# Shaping a nanobody against an archaeal transcriptional regulator

The starting design is a nanobody modelled against a mostly helical surface of an archaeal transcriptional regulator, where the two ends of the target sequence come together. All structures and binding effects described here are computed, not measured.

Target sequence: MPWDEISYTVASKTRKSVVLKLTVPRTPTFLANNLKINLANISRALTELEEKGIVECLTPDQRVGKIYSLTKKGNEVISTIKTMEET

Starting design: EVQLVESGGGLVQPGGSLRLSCAASGSISRPLGMAWYRQAPGKGRELVAGIISSGKTDYADSVKGRFTISRDNAKNTLYLQMNSLRPEDTAVYYCAFLAILRGADVGQTYWGQGTLVTVSS

Co-folded model of the target and the binder:
Amino acid sequence: MPWDEISYTVASKTRKSVVLKLTVPRTPTFLANNLKINLANISRALTELEEKGIVECLTPDQRVGKIYSLTKKGNEVISTIKTMEET
Amino acid sequence: EVQLVESGGGLVQPGGSLRLSCAASGSISRPLGMAWYRQAPGKGRELVAGIISSGKTDYADSVKGRFTISRDNAKNTLYLQMNSLRPEDTAVYYCAFLAILRGADVGQTYWGQGTLVTVSS
Repeated sequence: MPWDEISYTVASKTRKSVVLKLTVPRTPTFLANNLKINLANISRALTELEEKGIVECLTPDQRVGKIYSLTKKGNEVISTIKTMEET
Repeated sequence: EVQLVESGGGLVQPGGSLRLSCAASGSISRPLGMAWYRQAPGKGRELVAGIISSGKTDYADSVKGRFTISRDNAKNTLYLQMNSLRPEDTAVYYCAFLAILRGADVGQTYWGQGTLVTVSS
């Protein structure tokens, strides 16, 4: 279990919300609109999560409309969080 | 305020056993996950074992089959049974509790101060 990444994710409401929405690949604009969180905070959360290997940019060559998804580790993080919260 | 106190460390010969305890005090209603970490001299802190609220456990490969994590939820106490100890198990051992408050805005990790385990002839 990725304990350090789980702790990091749940320590921020924005990071947790973003991770939960990335089970399907999304753009920062979609996340901002869907979660009702300003784009700057979404972009910062994505950068933080990418640095920890929780999310990845699927379109690194695009300047606009970058698409993000969970890594394998990110999928483990979300699965574990859901299990922790079910009990 | 949550405080975690580790105990049970000490000096032991290779092949010996120790049992670590971590008692939580303060206003914890229910931890979501609990873990043991260790830090050997000159090395980074590493995960040793963890247990989540469902009871599911996880172990570092280096301790699998020798160490057993367990908990007593009624006492808010975490345990680590360490068997077949080796010199490379020498480290300061830390407990960590993860709590996510109901309706949670954020999770919080609480750390103990550590207990020293020395495995040496």

Numbering runs sequentially along each chain and follows no antibody scheme. Residues belong to the binder unless marked as the target's.

Ala35, Leu47 and Ile52 gather around target Trp3, while Leu32 and Leu98 lie against target Met84. Arg30 and Ser53 hydrogen-bond to the target's C-terminal end, and Tyr37, Asp58, Gly107 and Thr109 to its N-terminal stretch. This design is our first reference, and each round is compared with the reference of the moment, the best design so far.

## The loops around target Trp3 and the C-terminal helix

Is binding gained or reduced with serine in place of Gly33, in CDR1? Reduced, in the prediction. Gly33 only grazes target Trp3, and with serine no reliable binding pose emerges. There may be little room for a side chain here.

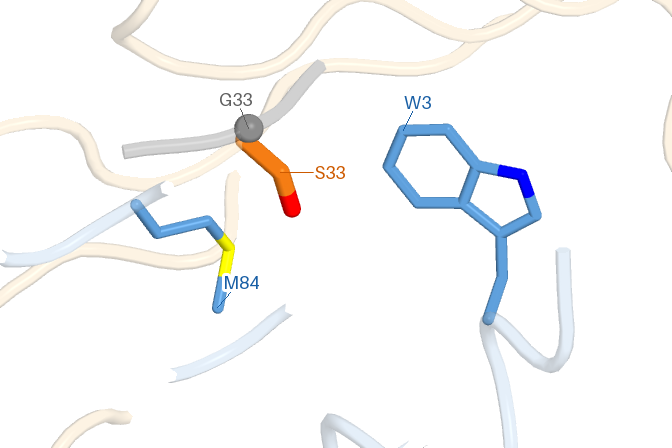
Serine in place of Gly33 near target Trp3 and Met84, with the old residue gray, the new one orange and target residues blue. Throughout, dashed lines are the polar contacts of just the one model drawn; the discussion ignores those that don't recur across predictions.

What does valine in place of Ile100, in CDR3, do to complex formation? It is predicted to make little difference. Isoleucine only brushes target Glu85, so the shorter valine, which holds no lasting contact, has little to lose. The reference keeps isoleucine.

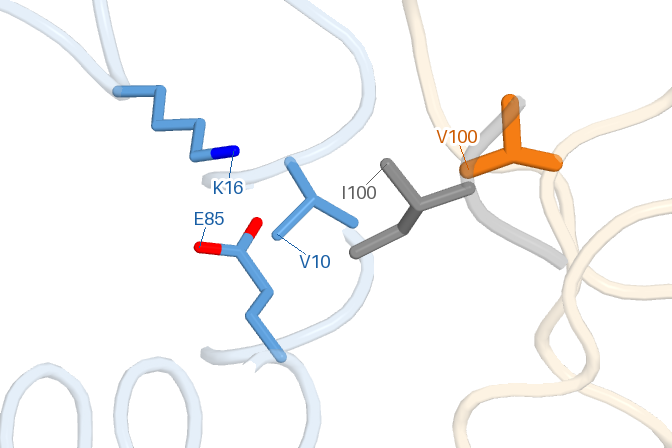
Valine in place of Ile100, with target Val10, Lys16 and Glu85.

Is tyrosine in place of Leu32, in CDR1, worth pursuing? Not for predicted binding, which stays about level. Tyrosine preserves the contact with target Met84, adds packing against target Val10 and Glu85, and hydrogen-bonds to target Lys16 and Glu85. Other contacts shift too, and Leu98 loses its hold on target Val10 and Met84. Gains and losses may cancel, and Leu32 stays.

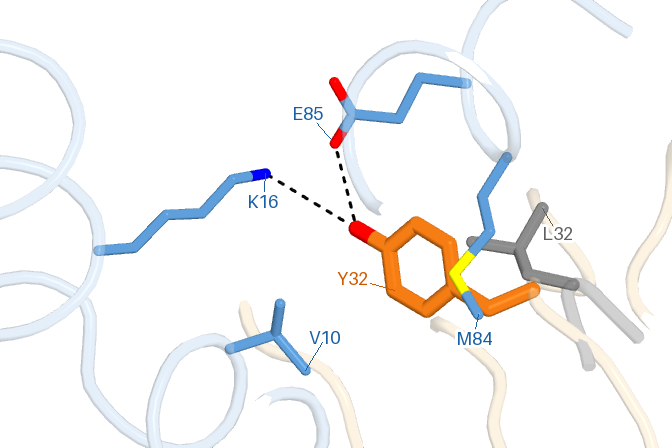
Tyrosine in place of Leu32, with target Val10, Lys16, Met84 and Glu85.

Does binding rise or fall with tyrosine in place of Gly33? It is predicted to fall steeply. Glycine's light touch on target Trp3 gives way to a complex that cannot be placed reliably. Since both serine and tyrosine do harm, this position probably needs glycine's small size or backbone freedom.

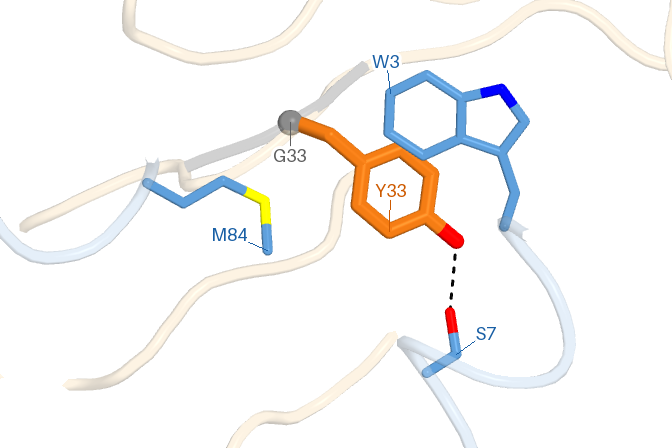
Tyrosine in place of Gly33, with target Trp3, Ser7 and Met84.

How does complex formation respond to histidine in place of Ser53, in CDR2? It is predicted to be strongly disfavoured. Serine hydrogen-bonds to target Thr87 and the backbone of target Met84, whereas the histidine variant has no dependable pose. A ring may not fit where a small hydroxyl meets the helix end.

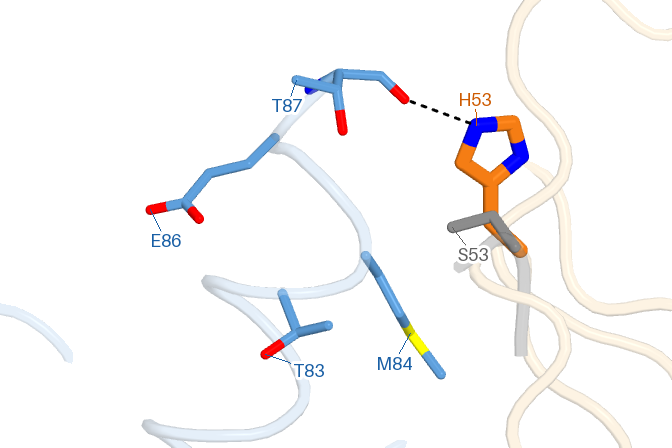
Histidine in place of Ser53, with target Thr83, Met84, Glu86 and Thr87.

Is it worth combining valine in place of Ala35, phenylalanine in place of Ile51 and leucine in place of Ile52? No, predicted binding is far worse. In the reference, Ala35 of CDR1 rests on target Trp3, which Ile51 of CDR2 scarcely reaches. Ile52 spans target Met1, Trp3, Thr80, Thr83 and Met84. The variant yields no trustworthy pose, perhaps because added bulk and altered branching spoil a close fit, but no single edit can be blamed.

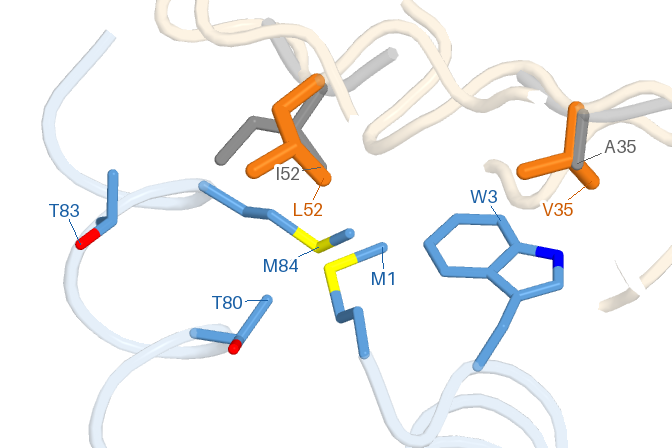
Leucine in place of Ile52 and valine in place of Ala35, with target Met1, Trp3, Thr80, Thr83 and Met84.

Is binding gained or reduced with isoleucine in place of Pro31, in CDR1? Gained, by the computation, and this becomes the reference. Neither residue holds a contact with the target. Next door, however, Arg30 gains hydrogen bonds to the backbone of target Met84 and Glu85 and packs against the latter, while Ala35 slips from target Trp3. Removing proline's constraint may let the loop present its neighbour better.

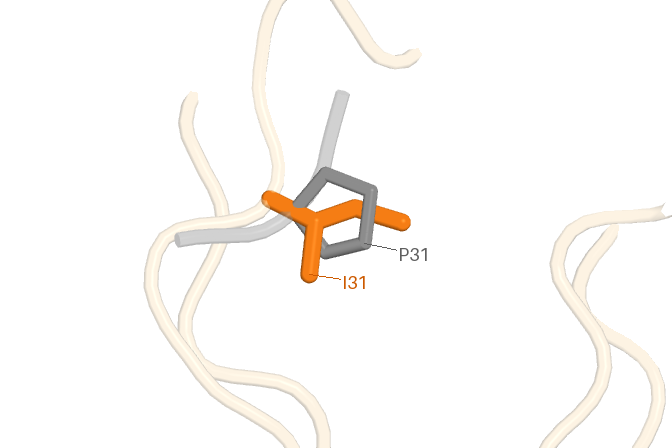
Isoleucine in place of Pro31, with no target residue near enough to draw.

## Along the target's N-terminal stretch

What would you expect for complex formation with valine in place of Gly50, in CDR2? It is predicted to be favoured, and Val50 joins Ile31 in the reference. Glycine hardly reaches target Trp3, but valine nestles against both it and target Met1. Ala35 and Leu98 also close on the tryptophan. Filling this nonpolar gap seems to outweigh losing Leu98's contact with target Met84 and Thr109's hydrogen bond to target Ser7.

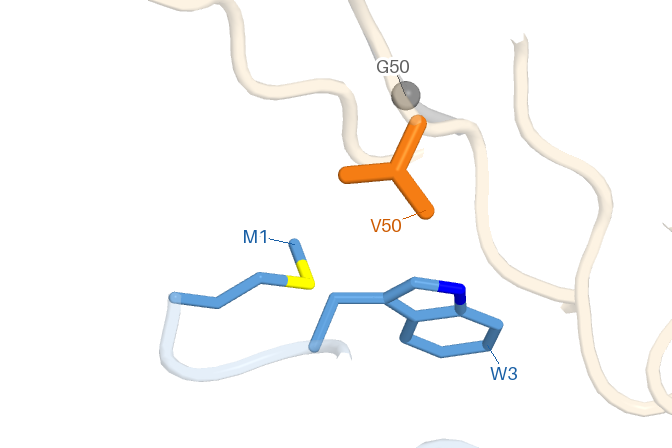
Valine in place of Gly50, with target Met1 and Trp3.

Is threonine in place of Val106, in CDR3, worth taking up? Not for binding, which is expected to stay much the same. Both residues lie against target Ala11 and Lys13, so their shared branched shape may matter more than polarity. Valine remains.

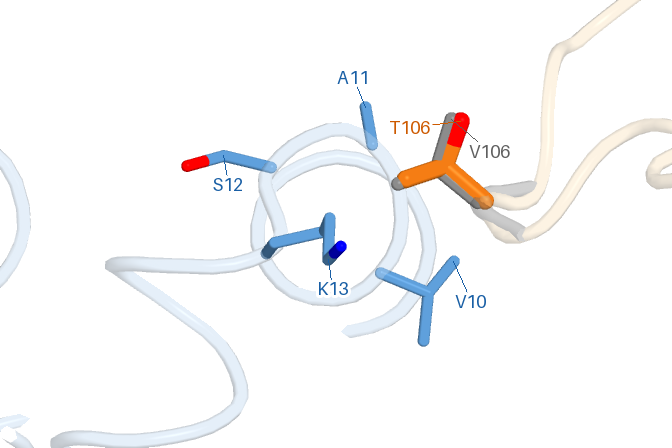
Threonine in place of Val106, with target Val10, Ala11, Ser12 and Lys13.

Does serine in place of Leu98, also in CDR3, strengthen or weaken binding? It is predicted to weaken it. Leucine covers target Trp3, Ser7 and Val10, while serine reaches only the tryptophan. Leu32 picks up target Val10, but Ala35 loses target Trp3. A small polar residue probably leaves this helix face poorly covered.

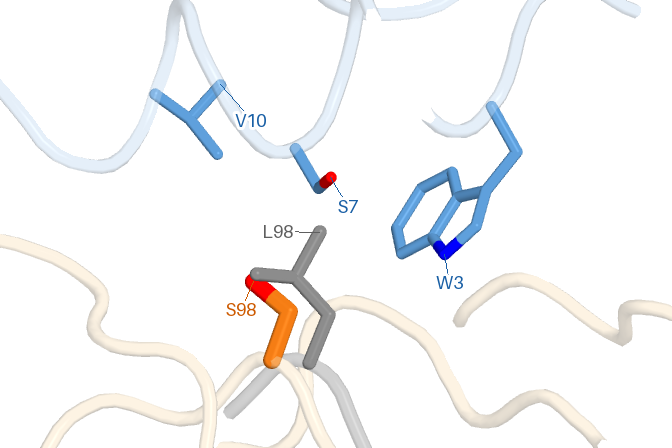
Serine in place of Leu98, with target Trp3, Ser7 and Val10.

What happens to complex formation with leucine in place of Met34, in CDR1? It is predicted to be largely unaffected, so methionine stays. Met34 only skims target Trp3, and leucine makes no persistent contact. Ala35 again loses its packing on the tryptophan, apparently at little cost.

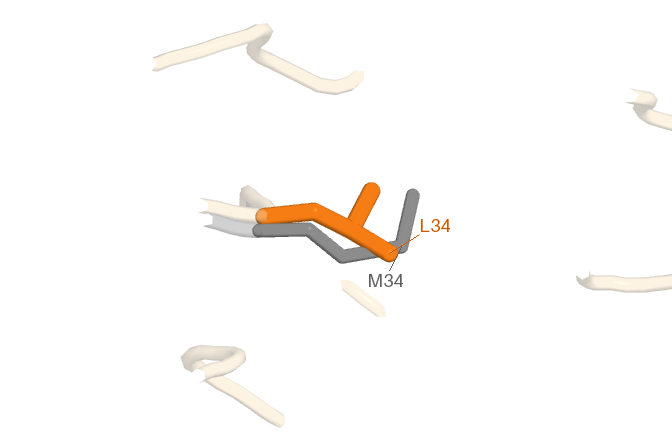
Leucine in place of Met34, with no target residue close enough to show.

Should we pursue proline in place of Val50? Not for binding, which is computed to be about equal. Proline meets target Met1 and Trp3 as valine does, and Tyr37 adds packing and a hydrogen bond to the tryptophan without clear benefit. Either compact nonpolar residue seems to fill the gap, and the reference keeps valine.

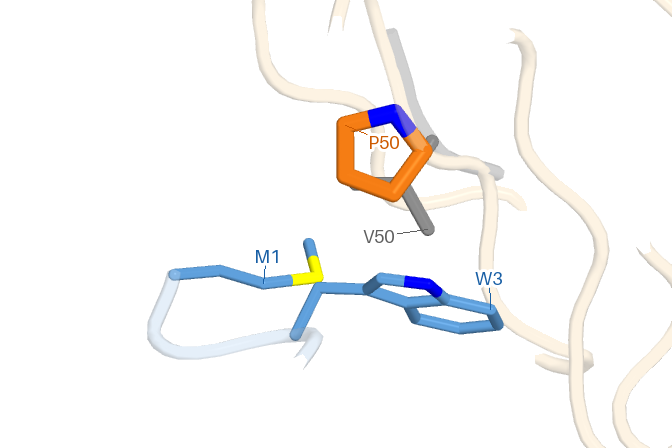
Proline in place of Val50, with target Met1 and Trp3.

## The target's chain ends and the interface rim

Is binding gained or reduced with asparagine in place of Ser54, in CDR2? Neither, in the model, so serine stays. The backbone of Ser54 hydrogen-bonds to target Thr87. Asparagine instead leans on target Thr83 and Thr87, and Ser53 loses its own bond to the latter. This looks like an even trade of hydrogen bonds for packing.

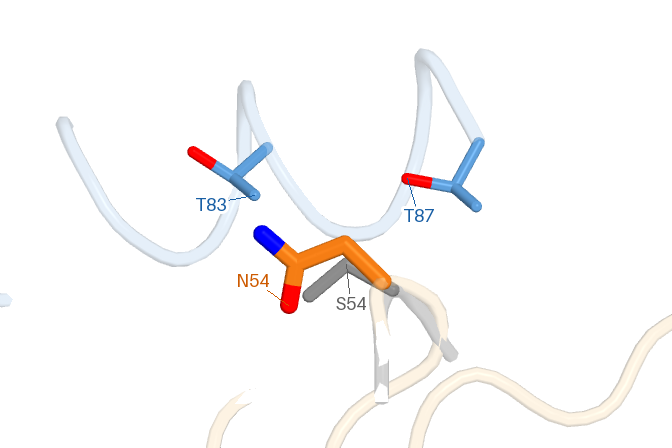
Asparagine in place of Ser54, with target Thr83 and Thr87.

How does valine in place of Asp58, in CDR2, affect complex formation? It is predicted to be disfavoured. Both residues touch target Met1, but only aspartate hydrogen-bonds to its backbone. That polar link appears to matter, and a new bond from Tyr37 to target Trp3 does not make up for it.

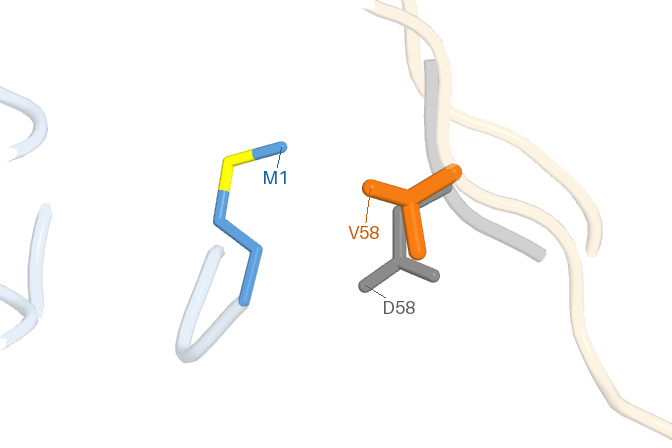
Valine in place of Asp58, with target Met1.

Is a variant with lysine in place of Arg30, isoleucine in place of Lys56 and leucine in place of Gln108 worth pursuing? Yes, it is predicted to bind better, and all three edits, one in each CDR, enter the reference. Lys30 keeps arginine's hydrogen bonds to the backbone of target Met84, Glu85 and Thr87, though not its packing on the glutamate. A positive group generally suits the exposed carbonyls at a helix end.

Ile56 only grazes target Met1 and Thr83, where Lys56 rested on the methionine, and Leu108 brushes target Ala11, where glutamine held no contact. Ala35 and Val106 lose packing on target Trp3 and Lys13, respectively. These contacts do not explain the gain, and no edit can take sole credit.

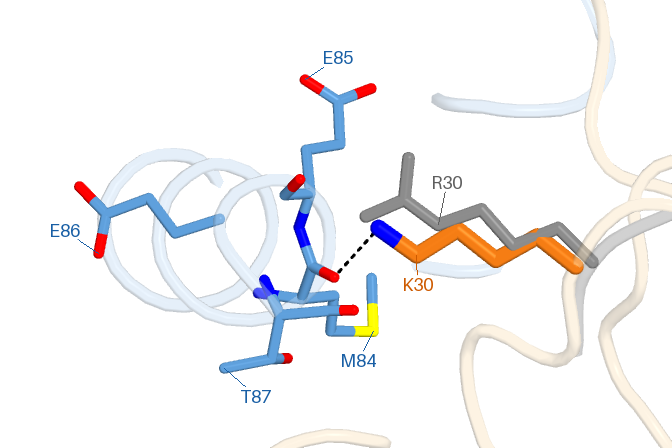
Lysine in place of Arg30, with target Met84, Glu85, Glu86 and Thr87.

Does binding rise or fall with glycine in place of Ala35, valine in place of Ile56 and threonine in place of Val106? It is predicted to fall sharply. Position 35 loses its faint contact with target Trp3, and position 56 still skims target Met1 but no longer target Thr83. Thr106 adds target Ser12 and Lys13 to valine's contact with target Ala11. Threonine alone was neutral in an earlier reference, which casts suspicion on the other edits or the combination, though the contacts hardly explain so large a loss.

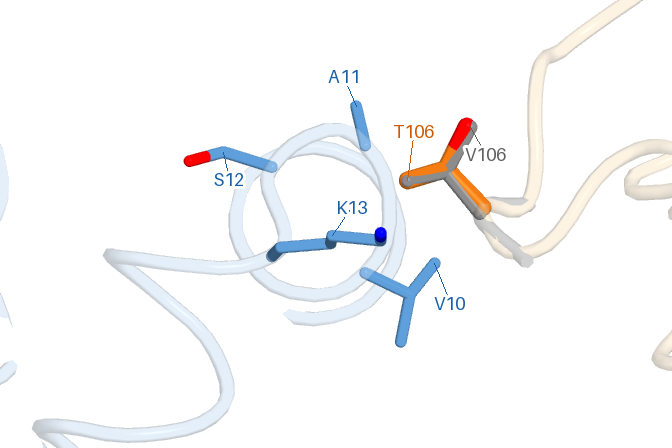
Threonine in place of Val106, with target Val10, Ala11, Ser12 and Lys13.

What do you predict for complex formation with valine in place of Ile52, isoleucine in place of Ser54 and arginine in place of Ile56? It is computed to be disfavoured. Val52 retains target Met1, Trp3 and Met84 but loses target Thr80. Ile54 settles against target Thr83 and Thr87, which serine only skims in this reference, and Arg56 replaces glancing contacts with a hydrogen bond to target Thr80. The additions may not repay thinner packing at position 52, but the edits are not tested separately.

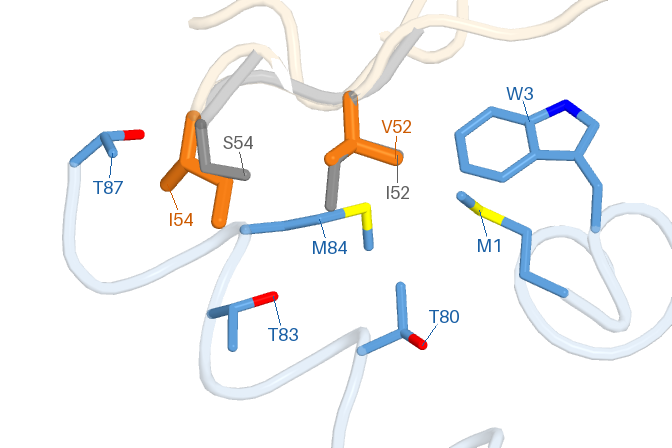
Valine in place of Ile52 and isoleucine in place of Ser54, with target Met1, Trp3, Thr80, Thr83, Met84 and Thr87.

## The whole interface

The best design carries Lys30, Ile31, Val50, Ile56 and Leu108. It is predicted to bind far better than the starting design, and its interface is modelled with confidence.

Final design: EVQLVESGGGLVQPGGSLRLSCAASGSISKILGMAWYRQAPGKGRELVAVIISSGITDYADSVKGRFTISRDNAKNTLYLQMNSLRPEDTAVYYCAFLAILRGADVGLTYWGQGTLVTVSS

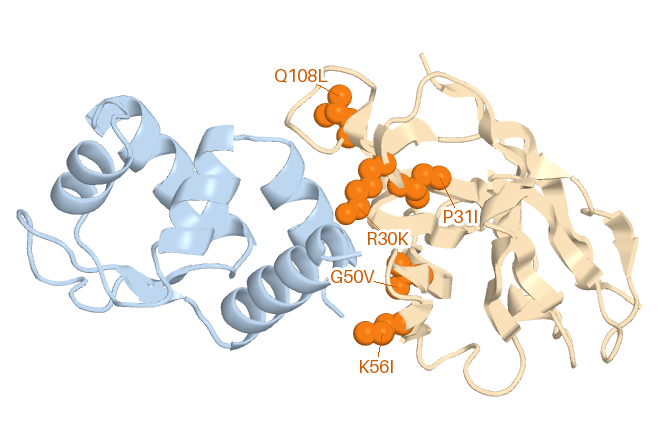
The final complex, with the target pale blue, the binder pale orange and side chains that differ from the start as orange spheres.

What, then, does this target want? The predictions favour close nonpolar packing around target Trp3, supplied by Leu47, Ile52, Leu98 and a compact valine or proline at position 50. Leu32 covers target Met84, and valine or threonine at position 106 covers target Ala11.

Around that core, they favour polar groups that meet the target's backbone: a positive side chain at position 30 and the small Ser53 at the C-terminal end, and Asp58 at target Met1. Isoleucine is preferred to proline at position 31, probably through its effect on the loop. The modelled interface also includes Tyr37's hydrogen bond to target Asp4, Gly107's backbone bond to target Val10 and Asp105's salt bridge with target Lys13.

The predictions argue against adding a side chain at Gly33, putting a bulky ring at position 53, making position 98 small and polar, or removing Asp58's hydrogen bond. They also suggest caution at Ala35 and Ile52, although the evidence there comes only from combined edits.